Researcher: The starting design is a 74-residue minibinder against a BNR/Asp-box repeat protein from Bacteroidota.

Starting binder: SYEQMRQRKIAELRALLQQLQQKEAALAQELARLLQQGDSPQNEKREVEIYIRSFKLRKEQRKVYRAIGALKAQ

Target, possibly one domain of the protein: MSKMIHYGSEMLRINEEKGTIEYSTNGGRIWSSRYTGSSAGEFLDLCPYGDELLAVTTKGIYYSTNGGRTWSSRYTGSSTGEIESLKDNGSELLATTSKGLYYSKNAGRTWSKRS

How does the binder sit?

Modeller: The structures and binding changes here are computed predictions, not experimental observations. Helix 2 makes most of the contacts. Its Y51 rests on target T96 and L101, and F55 covers target E82, E84, T97 and S98. Its basic residues form salt bridges with target glutamates: R58 and R62 with E84, K59 with E82, R66 with E42, and K72 with E17. Binder Y65 and I68 also lie against E17, while Q21 in helix 1 touches target M1.

Researcher: What's the likely effect of Y51→I, F55→S and R66→N, which replace the rings on target T96 and T97 and the arginine paired with E42?

Modeller: Likely a large loss in binding, so the starting design remains the parent, the best so far. No reliable pose emerges. Losing aromatic packing and a charge pair together could explain that, but no single substitution can be blamed.

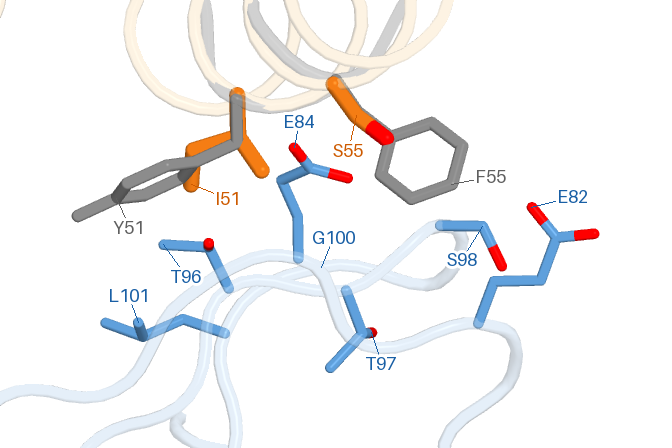
F55→S and Y51→I on the parent's pose near target E84, T96, T97 and L101, with old side chains gray, new ones orange and target residues blue. Here and below, any dashes link polar atoms that lie close in one sampled model; the discussion ignores those that don't recur across predictions.

Researcher: Binder K59 pairs with target E82, and I68 leans on target E17. Is binding impaired by K59→E with I68→V?

Modeller: Yes, it's predicted to be impaired, and the parent stays. V68 still touches E17, and binder R14 gains a salt bridge there, but E59 puts a negative charge beside E82. That repulsion is the likelier cause.

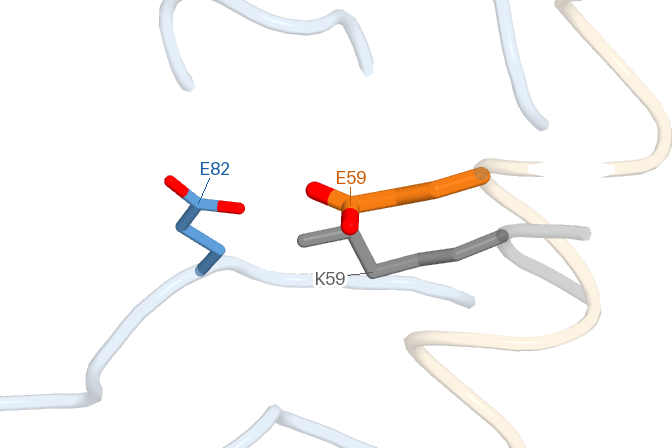
K59→E beside target E82.

Researcher: Does Y65→N sacrifice binding strength? That helix 2 tyrosine lies across target E16 and E17.

Modeller: No, predicted strength is preserved, though the substitution isn't carried forward. N65 keeps the contact with E16 and loses E17, suggesting that the ring is dispensable in this design.

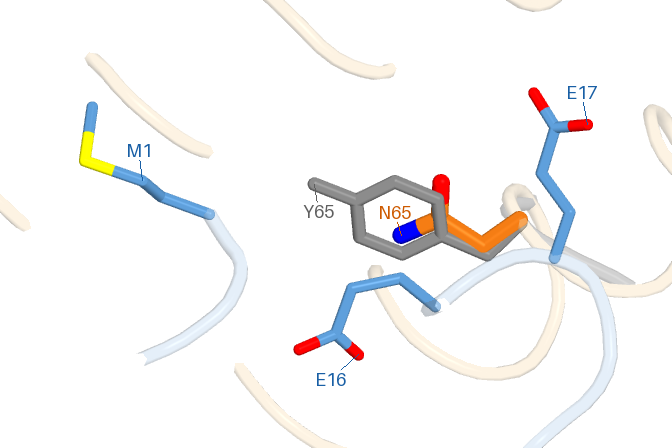
Y65→N with target M1, E16 and E17.

Researcher: Binder F55 covers target E82, E84, T97 and S98, while R62 touches target L44 and pairs with E84. What's the likely effect of F55→V with R62→H?

Modeller: Likely a gain in binding, and this becomes the parent. V55 trades E82 for T96, and H62 sits against L44 and E84, hydrogen-bonding to the latter. Binder R58 gains a salt bridge to target E16, and Y65 a hydrogen bond to the backbone of target M1, which Q21 no longer touches. Shorter side chains may seat the helix better, though this mutant can't separate their effects.

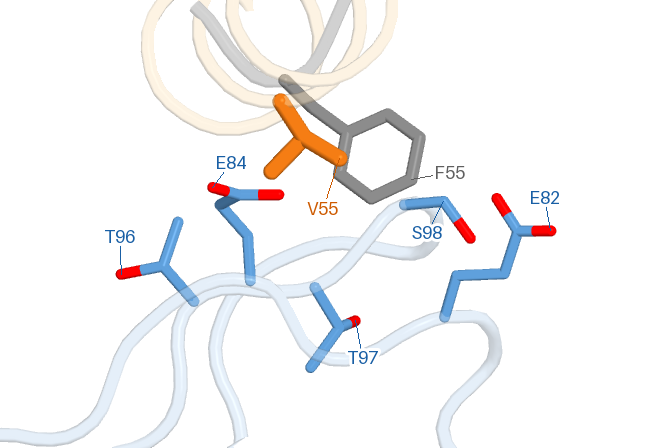
F55→V among target E82, E84, T96, T97 and S98.

Researcher: R14 in helix 1 and G69 in helix 2 only graze target E17. Is binding impaired by R14→K with G69→A?

Modeller: Yes, severely in the prediction, so neither is kept. The mutant has no dependable placement, and such faint contacts don't explain why. Perhaps there is no room for a methyl group at 69.

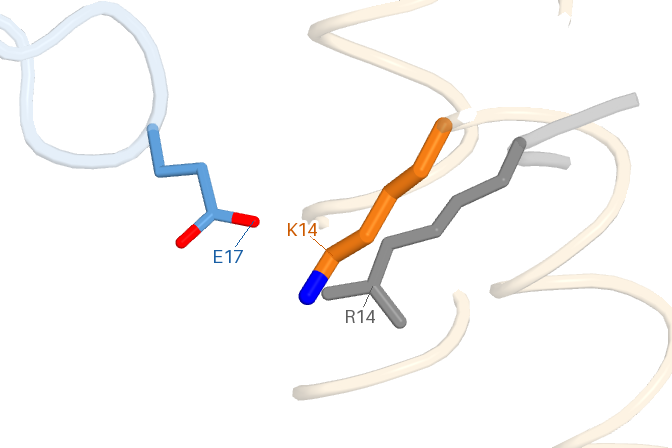
R14→K with target E17.

Researcher: Binder V55 nestles among target E84, T96, T97 and S98, and R66 pairs with target E42. Does V55→S with R66→W sacrifice strength?

Modeller: Yes, much of the predicted strength goes, along with any convincing pose, and the parent stands. Serine offers less nonpolar surface, and bulky tryptophan can't form a salt bridge. Either could be responsible.

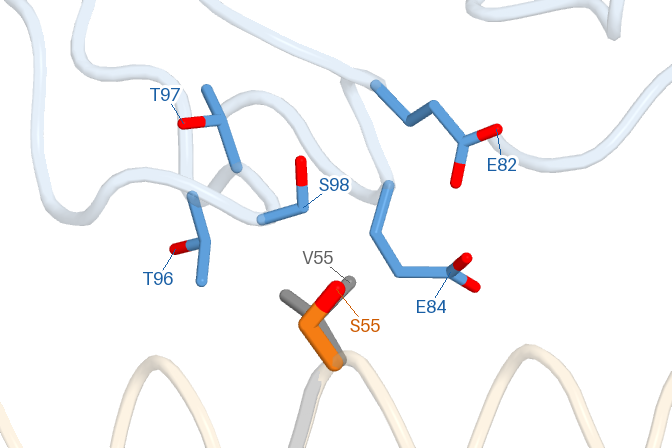
V55→S on the parent's pose, near target E84, T96, T97 and S98.

Researcher: What's the likely effect of H62→R, Y65→N and K72→E? On the target, the histidine meets L44 and E84, the tyrosine M1, E16 and E17, and the lysine E17.

Modeller: Likely a loss in binding, so they're dropped. R62 pairs with E84, N65 touches only E16, and E72 faces the like-charged E17. Binder R14 gains a bridge to E17, R58 loses its bridge to E16, and R66 shifts its packing from target E42 to K18. Repulsion at 72 plausibly contributes, but it isn't isolated.

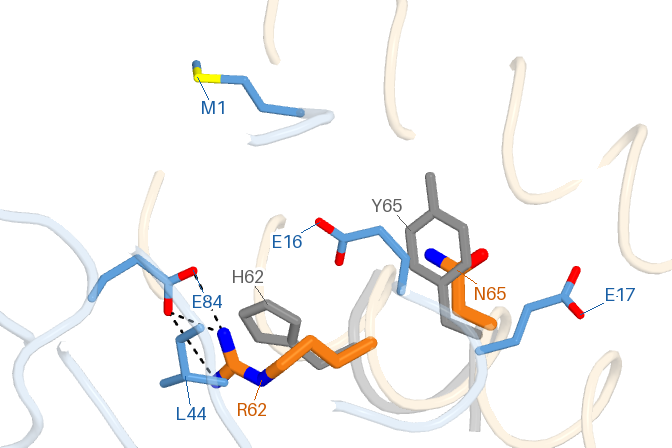
H62→R and Y65→N with target M1, E16, E17, L44 and E84.

Researcher: Is binding impaired by Y65→E alone? The tyrosine hydrogen-bonds to target M1's backbone and rests on E16 and E17.

Modeller: Yes, the predicted impairment is large, with no trustworthy pose, and the parent is retained. Neutral asparagine is tolerated here in the starting design, so the trouble is probably a negative charge beside the target's glutamates.

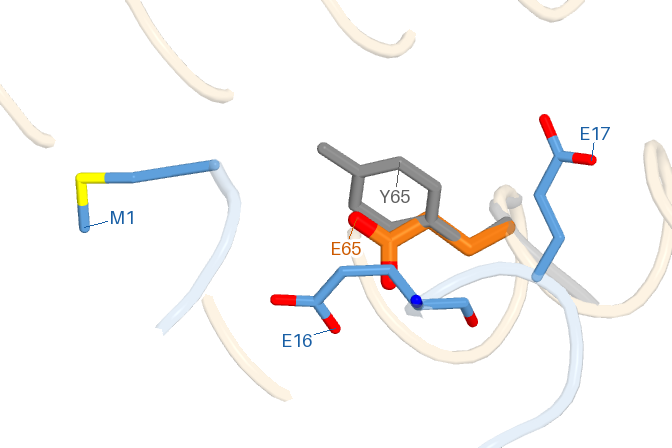
Y65→E on the parent's pose, near target M1, E16 and E17.

Researcher: Does K59→H with R66→Y sacrifice strength? The old residues lie against target E82 and E42, respectively, and pair with their charges.

Modeller: Yes, computed strength falls sharply, and neither is adopted. The binder can't be placed with confidence. Tyrosine is uncharged and histidine mostly so, which would probably cost the attraction to those glutamates.

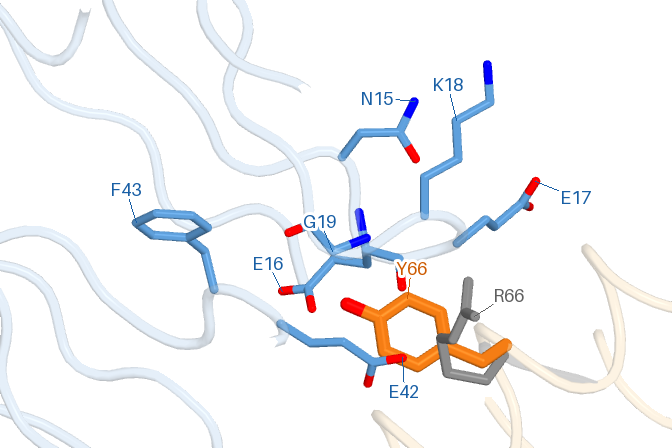
R66→Y on the parent's pose, near target E16, K18 and E42.

Researcher: Binder I52 touches target loop residues K99 and G100, K59 pairs with target E82, and Y65 meets target M1, E16 and E17. What's the likely effect of I52→Q, K59→R and Y65→V?

Modeller: Likely a large loss, leaving the parent in place and no credible pose to inspect. Arginine keeps the charge, so I suspect lost nonpolar packing at 52 or a poorly fitting branched residue at 65, without excluding 59.

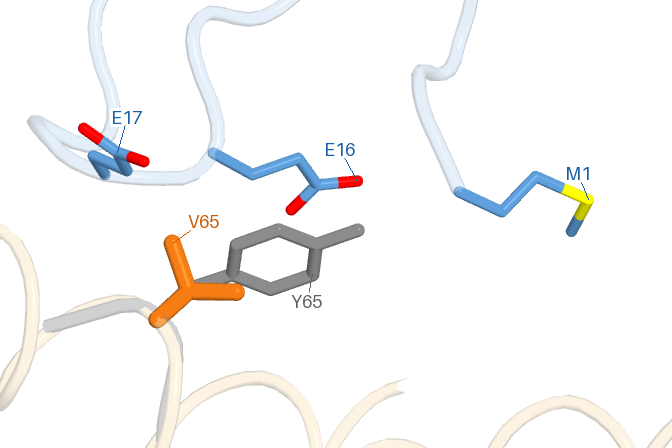
Y65→V on the parent's pose, near target M1, E16 and E17.

Researcher: S54 in helix 2 has no lasting contact with the target. Is binding impaired by S54→I?

Modeller: Not at all; it's predicted to be enhanced, and this is the new parent. I54 makes no regular target contact either, so the interface offers no explanation. It might improve packing within the binder.

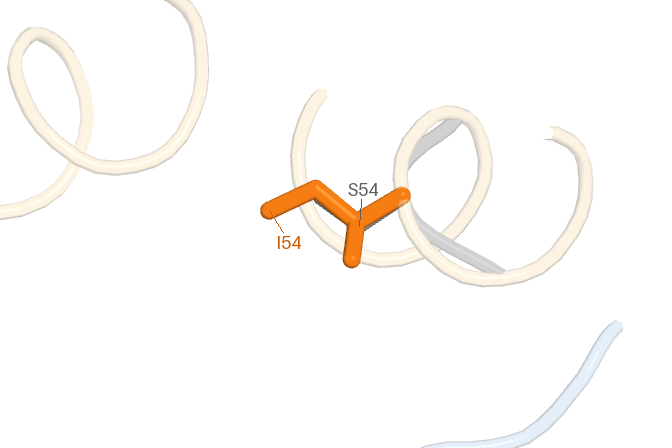
S54→I, with no target residue close enough to show.

Researcher: Binder R58 bridges target E16 and E84, near the like-charged K3. Y65 rests on target E16 and E17, and K72 pairs with E17. Do R58→Q, Y65→L and K72→L sacrifice strength?

Modeller: Yes, a great deal is predicted to be lost, and all are discarded. No clear binding arrangement appears. Removing positive charge from a helix facing so many glutamates is a plausible cause, though leucine at 65 may contribute.

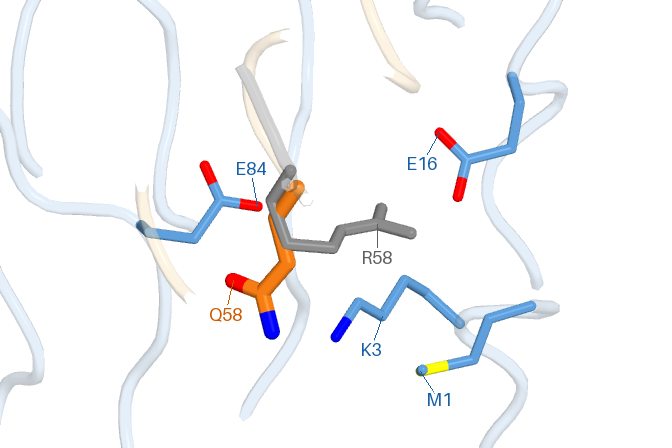
R58→Q on the parent's pose, near target K3, E16 and E84.

Researcher: What's the likely effect of Y51→N, V55→S and R66→Y? The first two positions cover the target patch around T96, while R66 pairs with target E42, touches K18 and hydrogen-bonds to E16's backbone.

Modeller: Likely a large loss, so the parent is unchanged. The pose is too uncertain to read. Small polar residues probably leave the patch poorly covered, while tyrosine gives up the charge facing E42.

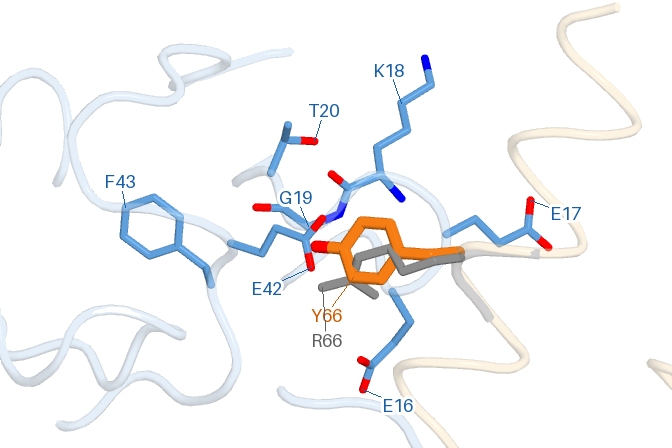
R66→Y on the parent's pose, with target E16, E17, K18 and E42.

Researcher: Is binding impaired by Q18→A, at a helix 1 position with no persistent target contact?

Modeller: No, it's predicted to be preserved, and the parent stays as it is. A18 doesn't engage the target either, which probably explains the indifference.

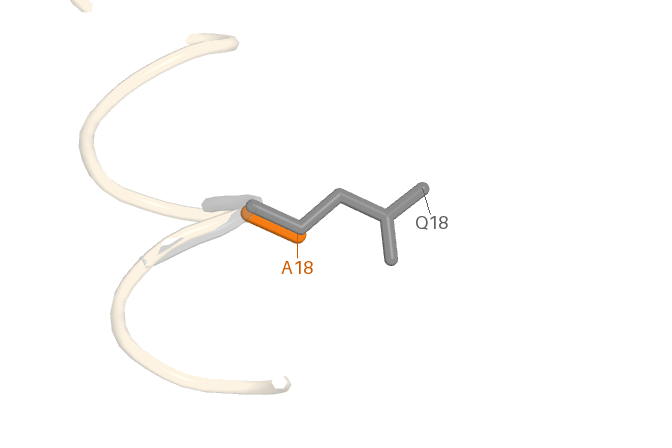
Q18→A, with no target residue near enough to draw.

Researcher: Does V55→Q alone sacrifice strength, with the valine sitting among target E84, T96, T97 and S98?

Modeller: Yes, modelled strength drops steeply, so valine stays. The mutant finds no reliable pose. The larger phenylalanine fits here in the starting design, so polarity is a likelier problem than size: glutamine's amide is costly to bury without suitable hydrogen-bond partners.

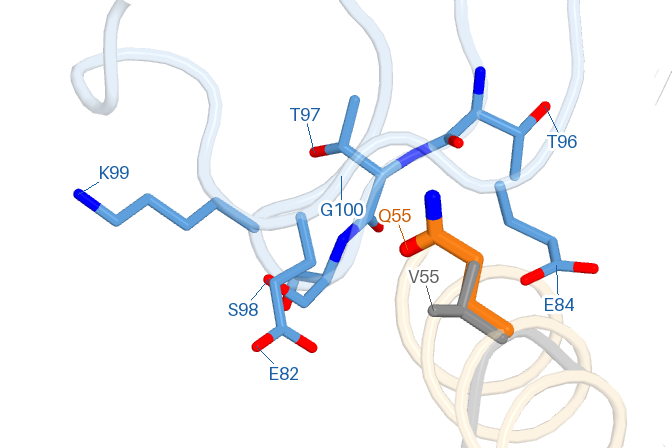
V55→Q on the parent's pose, near target E84, T96, T97 and S98.

Researcher: What's the likely effect of H62→R by itself? The histidine touches target L44 and E84 and hydrogen-bonds to E84.

Modeller: Likely a loss in binding, so histidine is kept. R62 still touches L44 and forms a salt bridge with E84, but no longer packs against that glutamate. Binder K59 and R66 also lose their packing on target E82 and E42. A compact fit seems to matter more here than a full charge.

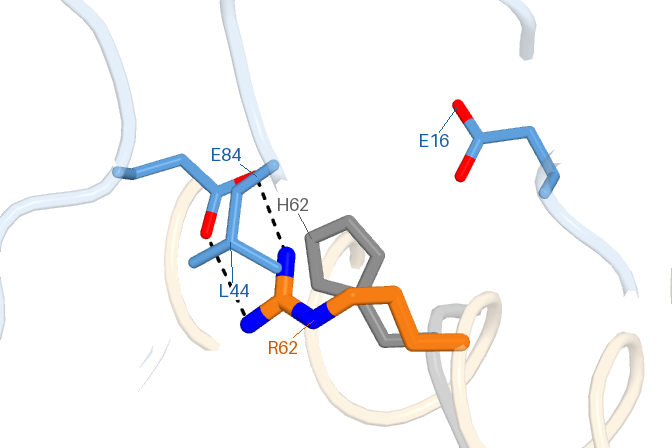
H62→R with target E16, L44 and E84.

Researcher: In helix 2, V48 brushes target G100, R58 bridges target E16 and E84, and I68 leans on target E17. Is binding impaired by V48→T, R58→K and I68→V?

Modeller: No, it's expected to be preserved, though the mutant doesn't replace the parent. T48 has no stable contact, V68 only grazes E17, and binder I52 leaves G100. K58 still lies against E84 without the salt bridges, so a nearby positive charge may be enough.

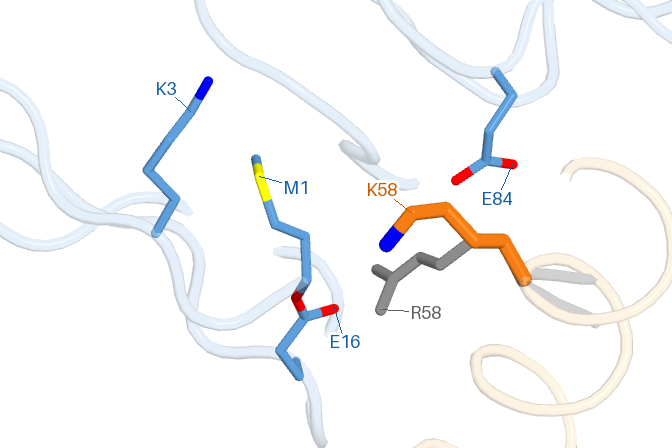
R58→K with target M1, K3, E16 and E84.

Researcher: Do Q18→A, D39→N and V48→N sacrifice strength? Binder Q18 and the loop residue D39 make no consistent target contact, and V48 just brushes target G100.

Modeller: No, predicted strength improves, and all three enter the parent. N48 lightly touches target K99, G100, L101 and K113, and binder Y51 takes over from I52 against G100. Q18→A is neutral alone, so the gain may come from an amide suiting this lysine-bearing edge, or from the change at 39.

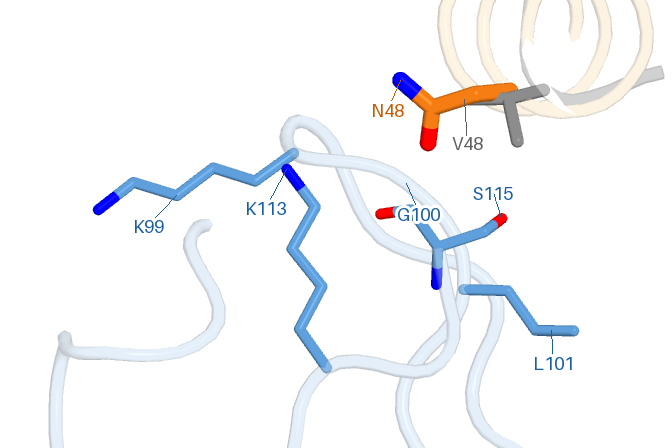
V48→N with target K99, G100, L101 and K113.

Researcher: Binder N48 skims that edge, Y65 meets target M1, E16 and E17, and G69 grazes E17. What's the likely effect of N48→D, Y65→W and G69→V?

Modeller: Likely a large loss, and none is carried forward. Without a dependable pose the cause is uncertain, but added bulk at 65 and 69 could crowd the target loop carrying E17.

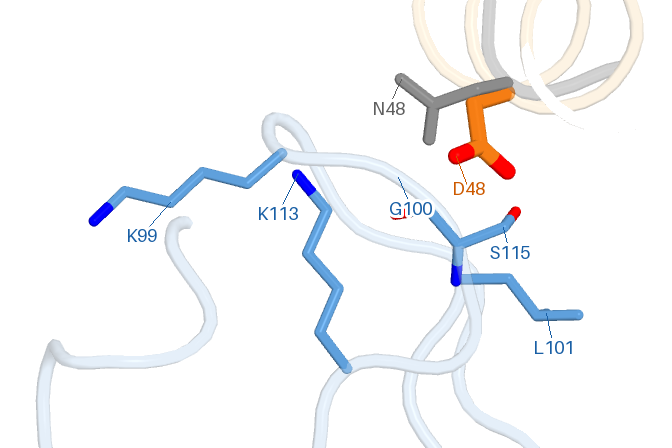
N48→D on the parent's pose, near target K99, G100, L101 and K113.

Researcher: Which design is best overall?

Modeller: The one carrying Q18→A, D39→N, V48→N, S54→I, F55→V and R62→H. It is predicted to bind far better than the start, with a confidently modelled interface.

Its sequence: SYEQMRQRKIAELRALLAQLQQKEAALAQELARLLQQGNSPQNEKRENEIYIRIVKLRKEQHKVYRAIGALKAQ

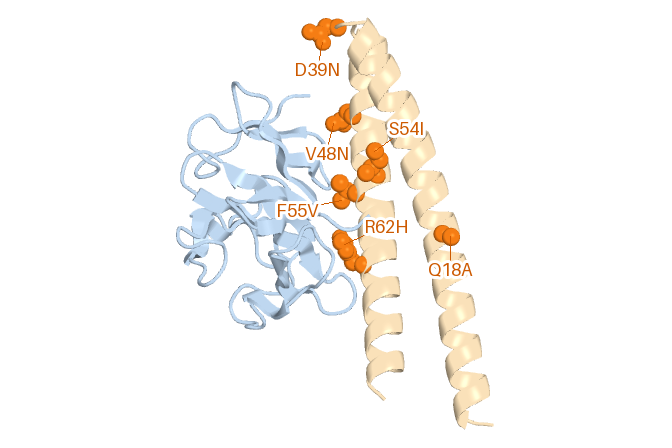
The whole final complex, with the target pale blue, the binder pale orange and side chains that differ from the start as orange spheres.

Researcher: What does this target want from a binder?

Modeller: The predictions favor a helix that combines nonpolar packing with positive charges. Binder Y51, I52 and V55 cover the target's stretch from T96 to L101, and 55 appears to need a hydrophobic side chain. At 62, histidine is favored over arginine against target L44 and E84. Binder R58, K59, R66 and K72 face target glutamates and seem best kept basic, with lysine apparently acceptable at 58, although none is changed alone. Y65 and I68 rest against target E17, with asparagine tolerated at 65 in the starting design. Isoleucine is favored at 54 despite lacking a steady target contact, while the asparagines at 39 and 48 are supported only in combination.

The predictions argue most directly against glutamine at 55 and glutamate at 65. From combined substitutions, and so less certainly, they also disfavor acids at 59 or 72, serine at 55, losing the ring at 51, replacing R66, and anything larger than glycine at 69.